Mutating a nanobody against an ABC transporter ATP-binding protein

The target, an ABC transporter ATP-binding protein or one domain of it: MPTSFLEIVELPDGRIELRRAEDEGSLVTLDFSEDAKAFLQGQHVEVAKAMLSVGVQMAGRLVEGELEKEEGPRVLH

The starting nanobody, numbered sequentially along its chain: EVQLQASGGGLVQAGGSLRLSCAASRSILDLLWVGWYRQAPGKQRELVASIDFFGITYYPDSVKGRFAISRDNAENTVYLQMNSLKPEDTAVYYCNTLDSDFRKFWGQGTQVTVSS

The predicted pose of the binder on its target:
């Protein structure tokens, strides 16, 4: 019987948080700068959802305590 | 800790269909990600389908268009619908999850055998 769920919320300070609804336990927090939010014209929540989905898919593919090796060049920032 | 039980495997002729089930011991609504893997004898384990908590799915080219993953939140079960099965789909199929504490758990496998 499901009694809990994950949710994405925008906090009063503007951060976007992935959390468990029932105990508000934080899993991931994203903090967009004011310039980024202005550029995105209020769409930063949808951008955050896309970012989180990509991250979750990558994390789900991790093999037991070791990161999957990348083949080819990595772009660093 | 999440316990997973995979079922629904069996013997089927090429071109046939099977639906695999992965039943979880607790709510799947707080799992970040669920995936189906397969492993044939002498081969490496490979991911064949996944679904995240957003409902977004992934399939490699080898099964895309033939396999479909879905969730039944009321039954705490994730399904893998396998259509147009080929002999090369013969393998032990496993389900795996990433829970909300970022821990990975594996289920026991279920054998799928596709005869020509």
């Amino acid at each position: 019987m499901p009694t809990s769920f994950l949710e994405i919320v925008e906090l009063p300070d503007g951060r976007i948080e992935l959390r468990r609804a029932e105990d508000e336990g934080s899993l991931v927090t994203l903090d967009f700068s004011e310039d980024a939010k202005a550029f995105l014209q209020g769409q930063h929540v949808e951008v955050a959802k896309a970012m989180l989905s990509v991250g979750v898919q990558m994390a789900g593919r991790l093999v037991e305590g070791e990161l999957e090796k990348e083949e080819g060049p990595r772009v660093l920032h | 800790e999440v316990q997973l039980q995979a079922s629904g495997g069996g013997l089927v002729q090429a071109g046939g269909s099977l639906r695999l089930s992965c039943a979880a011991s607790r709510s799947i609504l707080d799992l970040l990600w669920v995936g189906w893997y397969r492993q044939a004898p002498g081969k490496q384990r490979e991911l064949v389908a996944s679904i995240d908590f957003f409902g977004i799915t992934y399939y490699p080219d080898s099964v895309k268009g033939r396999f479909a993953i879905s969730r039944d939140n009321a039954e705490n079960t994730v399904y893998l619908q396998m259509n147009s099965l080929k002999p090369e789909d013969t393998a032990v199929y496993y389900c795996n999850t990433l829970d909300s504490d970022f821990r990975k758990f594996w289920g026991q496998g279920t054998q799928v055998t596709v005869s020509s």

Every structure and binding outcome here comes from computation, and nothing has been measured.

The first step is D30->S + F54->Y. The binder's D30, in CDR1, hydrogen-bonds to target S4, while F54, in CDR2, lies against target I8, K49, L52 and S53. Predicted binding after these mutations is stronger, and both are kept. S30 only grazes target residues T3 to L6, and Y54 rests on K49 alone, so the contacts do not explain the gain.

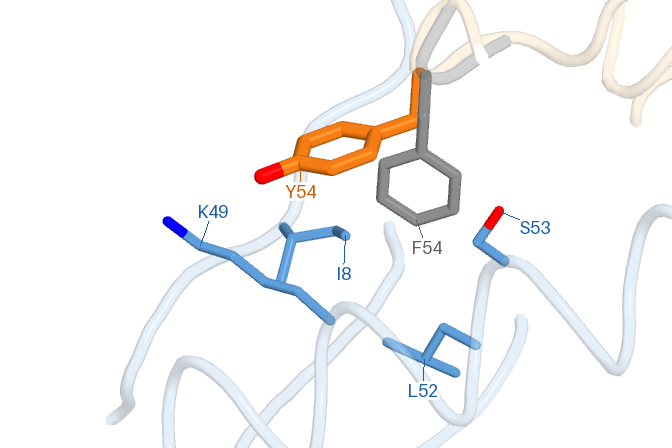
F54->Y beside target I8, K49, L52 and S53, with the old side chain gray, the new one orange and target residues blue. The close-ups each come from a single predicted structure, whose polar contacts are dashed; the description keeps to bonds found in a majority of the models.

Next comes T57->S + K104->I. T57 just brushes target Q57, whereas K104, in CDR3, hydrogen-bonds to the backbone of target G60 and L62. The change greatly decreases the binder's predicted affinity and is dropped. No reliable pose emerges. Lysine can cap exposed carbonyls at a helix end and isoleucine cannot, making K104->I the likelier culprit.

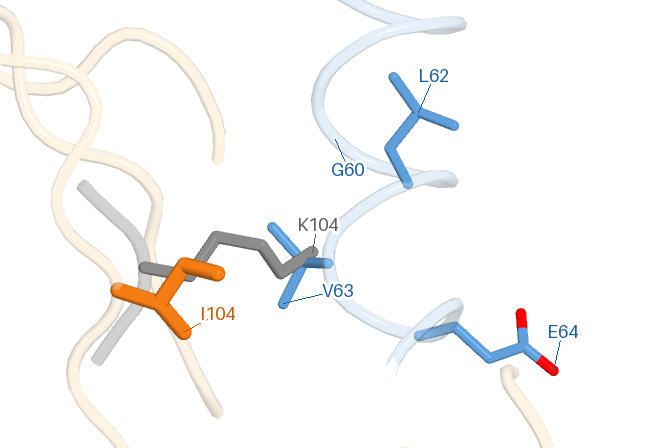
K104->I near target G60, L62, V63 and E64.

Y54->F + Y58->D alters two CDR2 tyrosines, which lean on target K49 and R61 respectively. The modelled hold on the target is essentially unchanged, and neither mutation is kept. F54 recovers its earlier contacts and D58 forms a salt bridge with R61, but the binder's F53 loses target I8. Gains and losses may cancel.

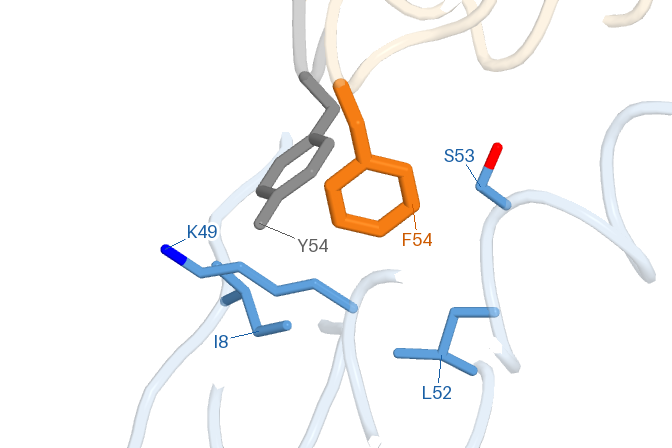
Y54->F among target I8, K49, L52 and S53.

In L32->Y + Y54->A, the CDR1 leucine starts out nestled among target L6, L27 and V56, and the tyrosine against K49. The model says the pair severely weakens the interface, so it is discarded. The binder cannot be placed with confidence. Tyrosine may overfill the leucine's hydrophobic niche, while alanine gives up most of a side chain.

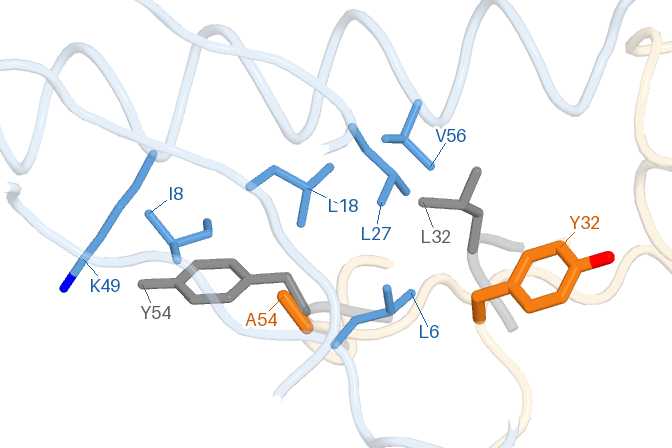
L32->Y + Y54->A overlaid on the earlier pose, with target L6, L27, K49 and V56.

The following step is L31->P + D52->N + F102->Y. L31 skims target L6, D52 hydrogen-bonds to target S53 and lies against Q57, and F102 sits on target L27. The model suggests that affinity ends up far lower than before, and the set is dropped. With no trustworthy pose, blame is hard to assign: proline could distort CDR1, asparagine changes the hydrogen bonding, and tyrosine brings a hydroxyl to a greasy surface.

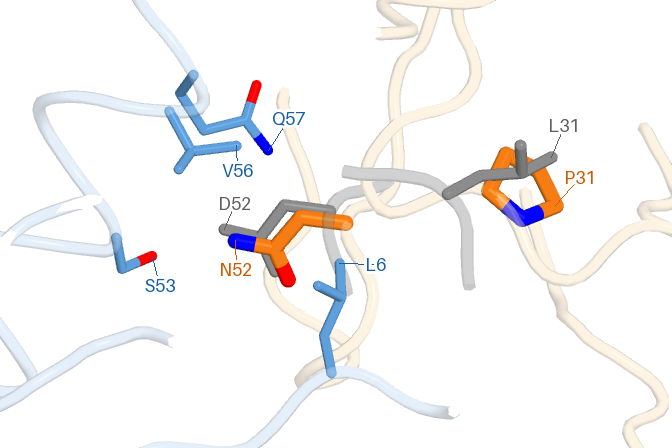
D52->N + L31->P overlaid on the earlier pose, with target L6, S53, V56 and Q57.

L29->M + F53->W + K104->H involves all three CDRs. L29 rests on target F5 and pairs its backbone with L6, F53 contacts target L6, I8, L18 and V56, and K104 bonds to the target backbone. Binding after these mutations is predicted to be weaker, and they are left behind. The pose is uncertain. Tryptophan may crowd the F53 site, and histidine lacks lysine's reach.

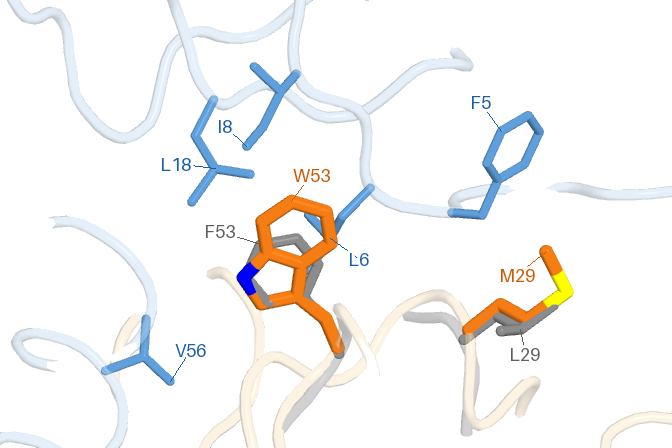
F53->W + L29->M beside target F5, L6, I8, L18 and V56.

S30->I + L32->I stays within CDR1, where S30 lightly touches the target's N-terminal stretch and L32 meets target L6, L27 and V56. The change sharply decreases computed affinity and is not kept. There is no dependable pose. Isoleucine is as hydrophobic as leucine but branches next to the backbone, so shape may be the problem at either position.

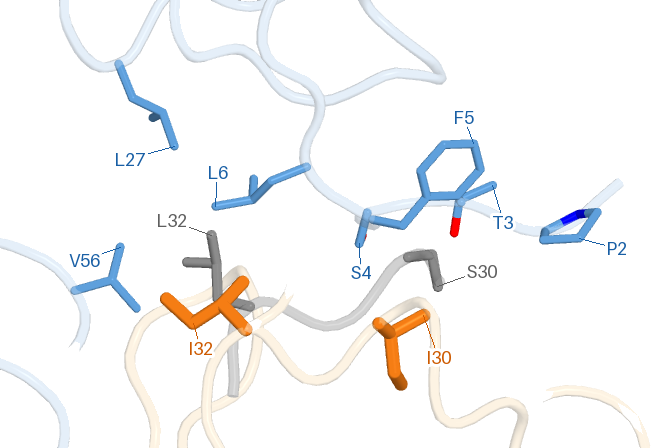
L32->I + S30->I near target S4, F5, L6, L27 and V56.

In CDR3, S100->D + F102->W replaces a serine that hydrogen-bonds to target R20 and the phenylalanine on target L27. The predicted hold on the target tightens, and this becomes the best design so far. D100 keeps the backbone hydrogen bond to R20 and adds a salt bridge, while W102 spreads across L27 and V28. Elsewhere, the binder's W106 meets target E64 and Y54 leaves K49. Charge pairing and broader hydrophobic cover could both contribute.

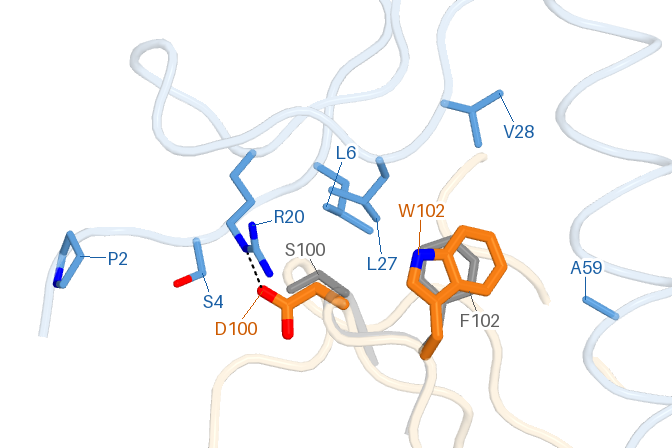
S100->D + F102->W with target R20, L27 and V28.

Then comes L32->Y + D100->S, at the leucine among target L6, L27 and V56 and the aspartate paired with R20. The model says this weakens the interface drastically, and both are dropped. No convincing pose is found. Earlier designs tolerated S100, so suspicion falls mainly on the bulk of Y32, though the salt bridge is forfeited too.

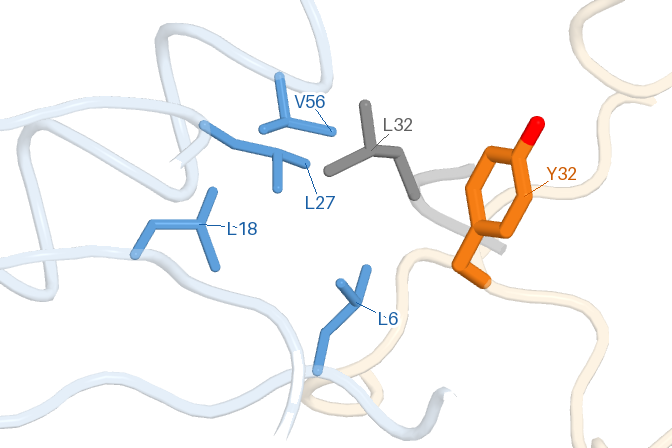
L32->Y overlaid on the earlier pose, with target L6, L18, L27 and V56.

L29->A + L32->P + D101->F changes the leucine on target F5, the leucine in the hydrophobic niche, and another aspartate salt-bridged to target R20. The model suggests that affinity falls far below that of the best design so far, which stands. The placement is unreliable. Less hydrophobic contact, a constrained CDR1 backbone and a missing charge are all plausible causes.

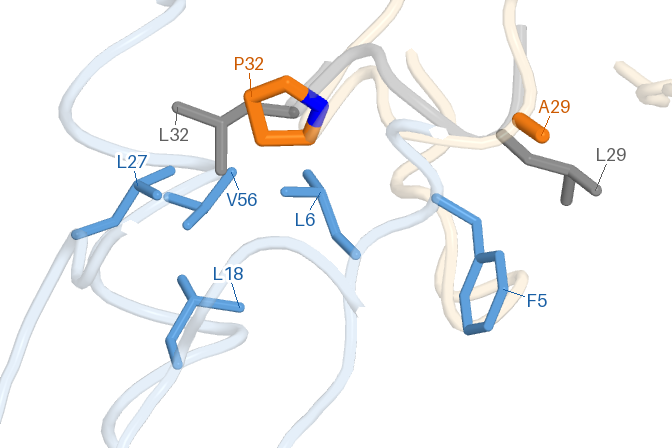
L32->P + L29->A overlaid on the earlier pose, with target F5, L6, L27 and V56.

W33->V + T57->S + Y58->D acts along the target helix. W33, in CDR1, covers target V56, Q57 and G60 and hydrogen-bonds to Q57, T57 grazes Q57, and Y58 leans on R61. Binding after the three is predicted to be stronger, and all are carried forward. V33 touches only V56, S57 remains peripheral, and D58 forms a salt bridge with R61. The binder's D52 gains a hydrogen bond to Q57 and Y54 one to K49, while W106 leaves E64. Removing the large indole may let CDR2 settle against the helix, though no mutation is tested alone.

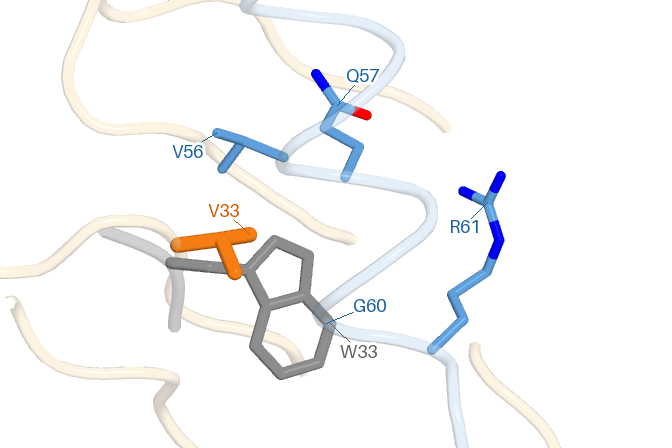
W33->V facing target V56, Q57, G60 and R61.

In L29->R + Y54->I, the leucine lies on target F5 with its backbone bonded to L6, and the tyrosine touches and hydrogen-bonds to target K49. The change increases the binder's predicted affinity, giving a new best design so far. R29 preserves both interactions, presumably because its long aliphatic stem can stand in for leucine. I54 contacts target I8, K49 and S53, while D52 closes on S53 and V33 leaves V56. A compact hydrophobe may suit this junction of strand and helix.

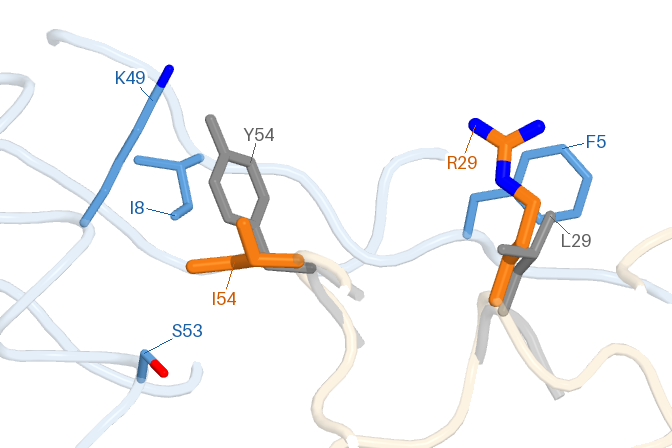
L29->R + Y54->I with target F5, I8, K49 and S53.

Next is S27->E + D100->Y + W102->P. The binder's S27 brushes target T3 and F5, D100 pairs with R20, and W102 covers target L27 and V28. The modelled hold loosens greatly, and the mutations are discarded. No pose is credible, probably because CDR3 gives up both a charge pair and its broad aromatic surface.

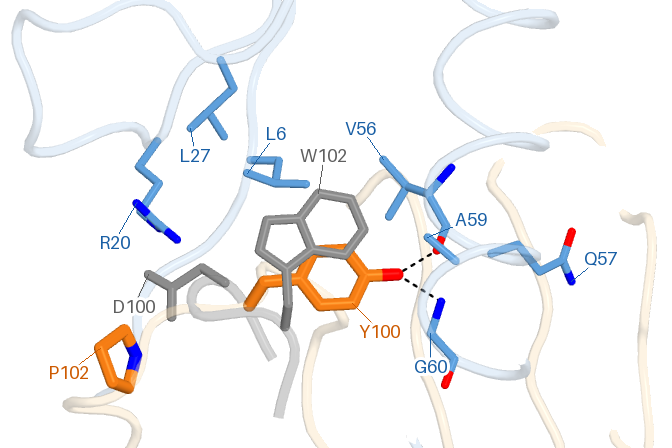
D100->Y + W102->P near target L6, R20, L27 and V56.

D100->Q + K104->A removes the charges that face target R20 and the backbone of G60 and L62. The model says the pair weakens the interface, so it is not kept. Q100 still hydrogen-bonds to R20 and also reaches target S4 and L6, while A104 touches V63. The binder's Y37 and W106 pick up target E64 and L67, but L98 loses G60. The new contacts apparently cannot replace the salt bridge and the lysine's hydrogen bonds.

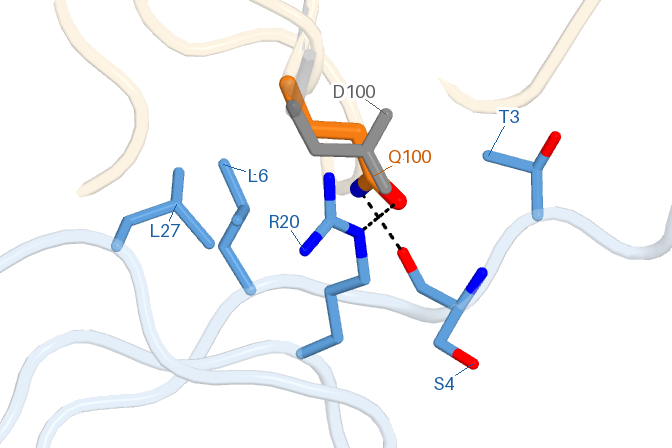
D100->Q beside target S4, L6 and R20.

In V34->M + G55->D + I56->V, the first two residues have no consistent contact with the target, and I56 hydrogen-bonds to target Q57 through its backbone. The model suggests that affinity stays about where it was, and the set is not adopted. M34 and D55 likewise make no lasting contact, and V56 keeps the backbone bond. The binder's I54 slips off I8 and K49, and D52 packs less against S53, at little apparent cost.

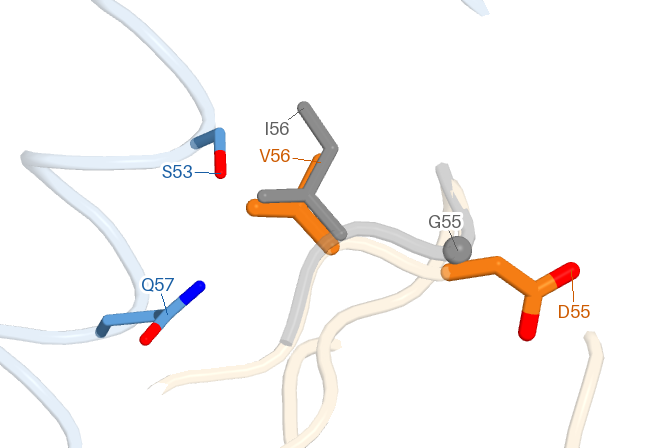
I56->V + G55->D near target S53 and Q57.

G55->D + I56->V revisits the non-contacting glycine and the isoleucine bonded to target Q57, this time leaving V34 alone. Predicted binding is about the same, and the best design so far remains. The backbone bond survives, as expected of one that needs no particular side chain. I54 again loses I8 and D52 its packing on S53. Comparison with the previous step suggests that V34->M matters little.

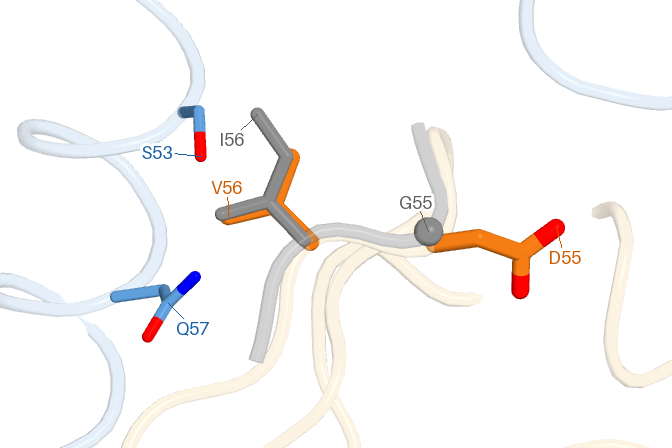
I56->V + G55->D beside target S53 and Q57.

The best design overall carries L29->R + D30->S + W33->V + F54->I + T57->S + Y58->D + S100->D + F102->W. It is predicted to bind far better than the start, with moderate confidence in the interface.

Its sequence: EVQLQASGGGLVQAGGSLRLSCAASRSIRSLLVVGWYRQAPGKQRELVASIDFIGISDYPDSVKGRFAISRDNAENTVYLQMNSLKPEDTAVYYCNTLDDDWRKFWGQGTQVTVSS

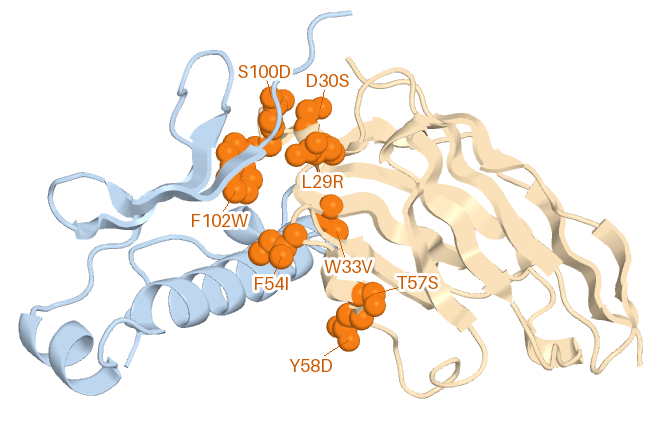
The final complex, with the target pale blue, the binder pale orange and side chains that differ from the start as orange spheres.

For this target, the predictions favor hydrophobic side chains of the right shape over its strands: binder L32 among target L6, L27 and V56, F53 against L6, I8 and L18, I54 beside I8 and K49, and W102 across L27 and V28. Polar contacts surround them. Binder D100 and D101 pair with target R20, K104 bonds to the backbone of G60 and L62, D52 bonds to S53 and Q57, and the backbone at 29 pairs with target L6. Valine suffices at binder position 33, and 34, 55 and 56 tolerate the changes tried. The D58 salt bridge is absent from the final model and looks dispensable. The predictions argue against replacing L32 or K104, stripping the acids that face R20, or putting proline into the contact loops, though each warning rests on mutations made in combination.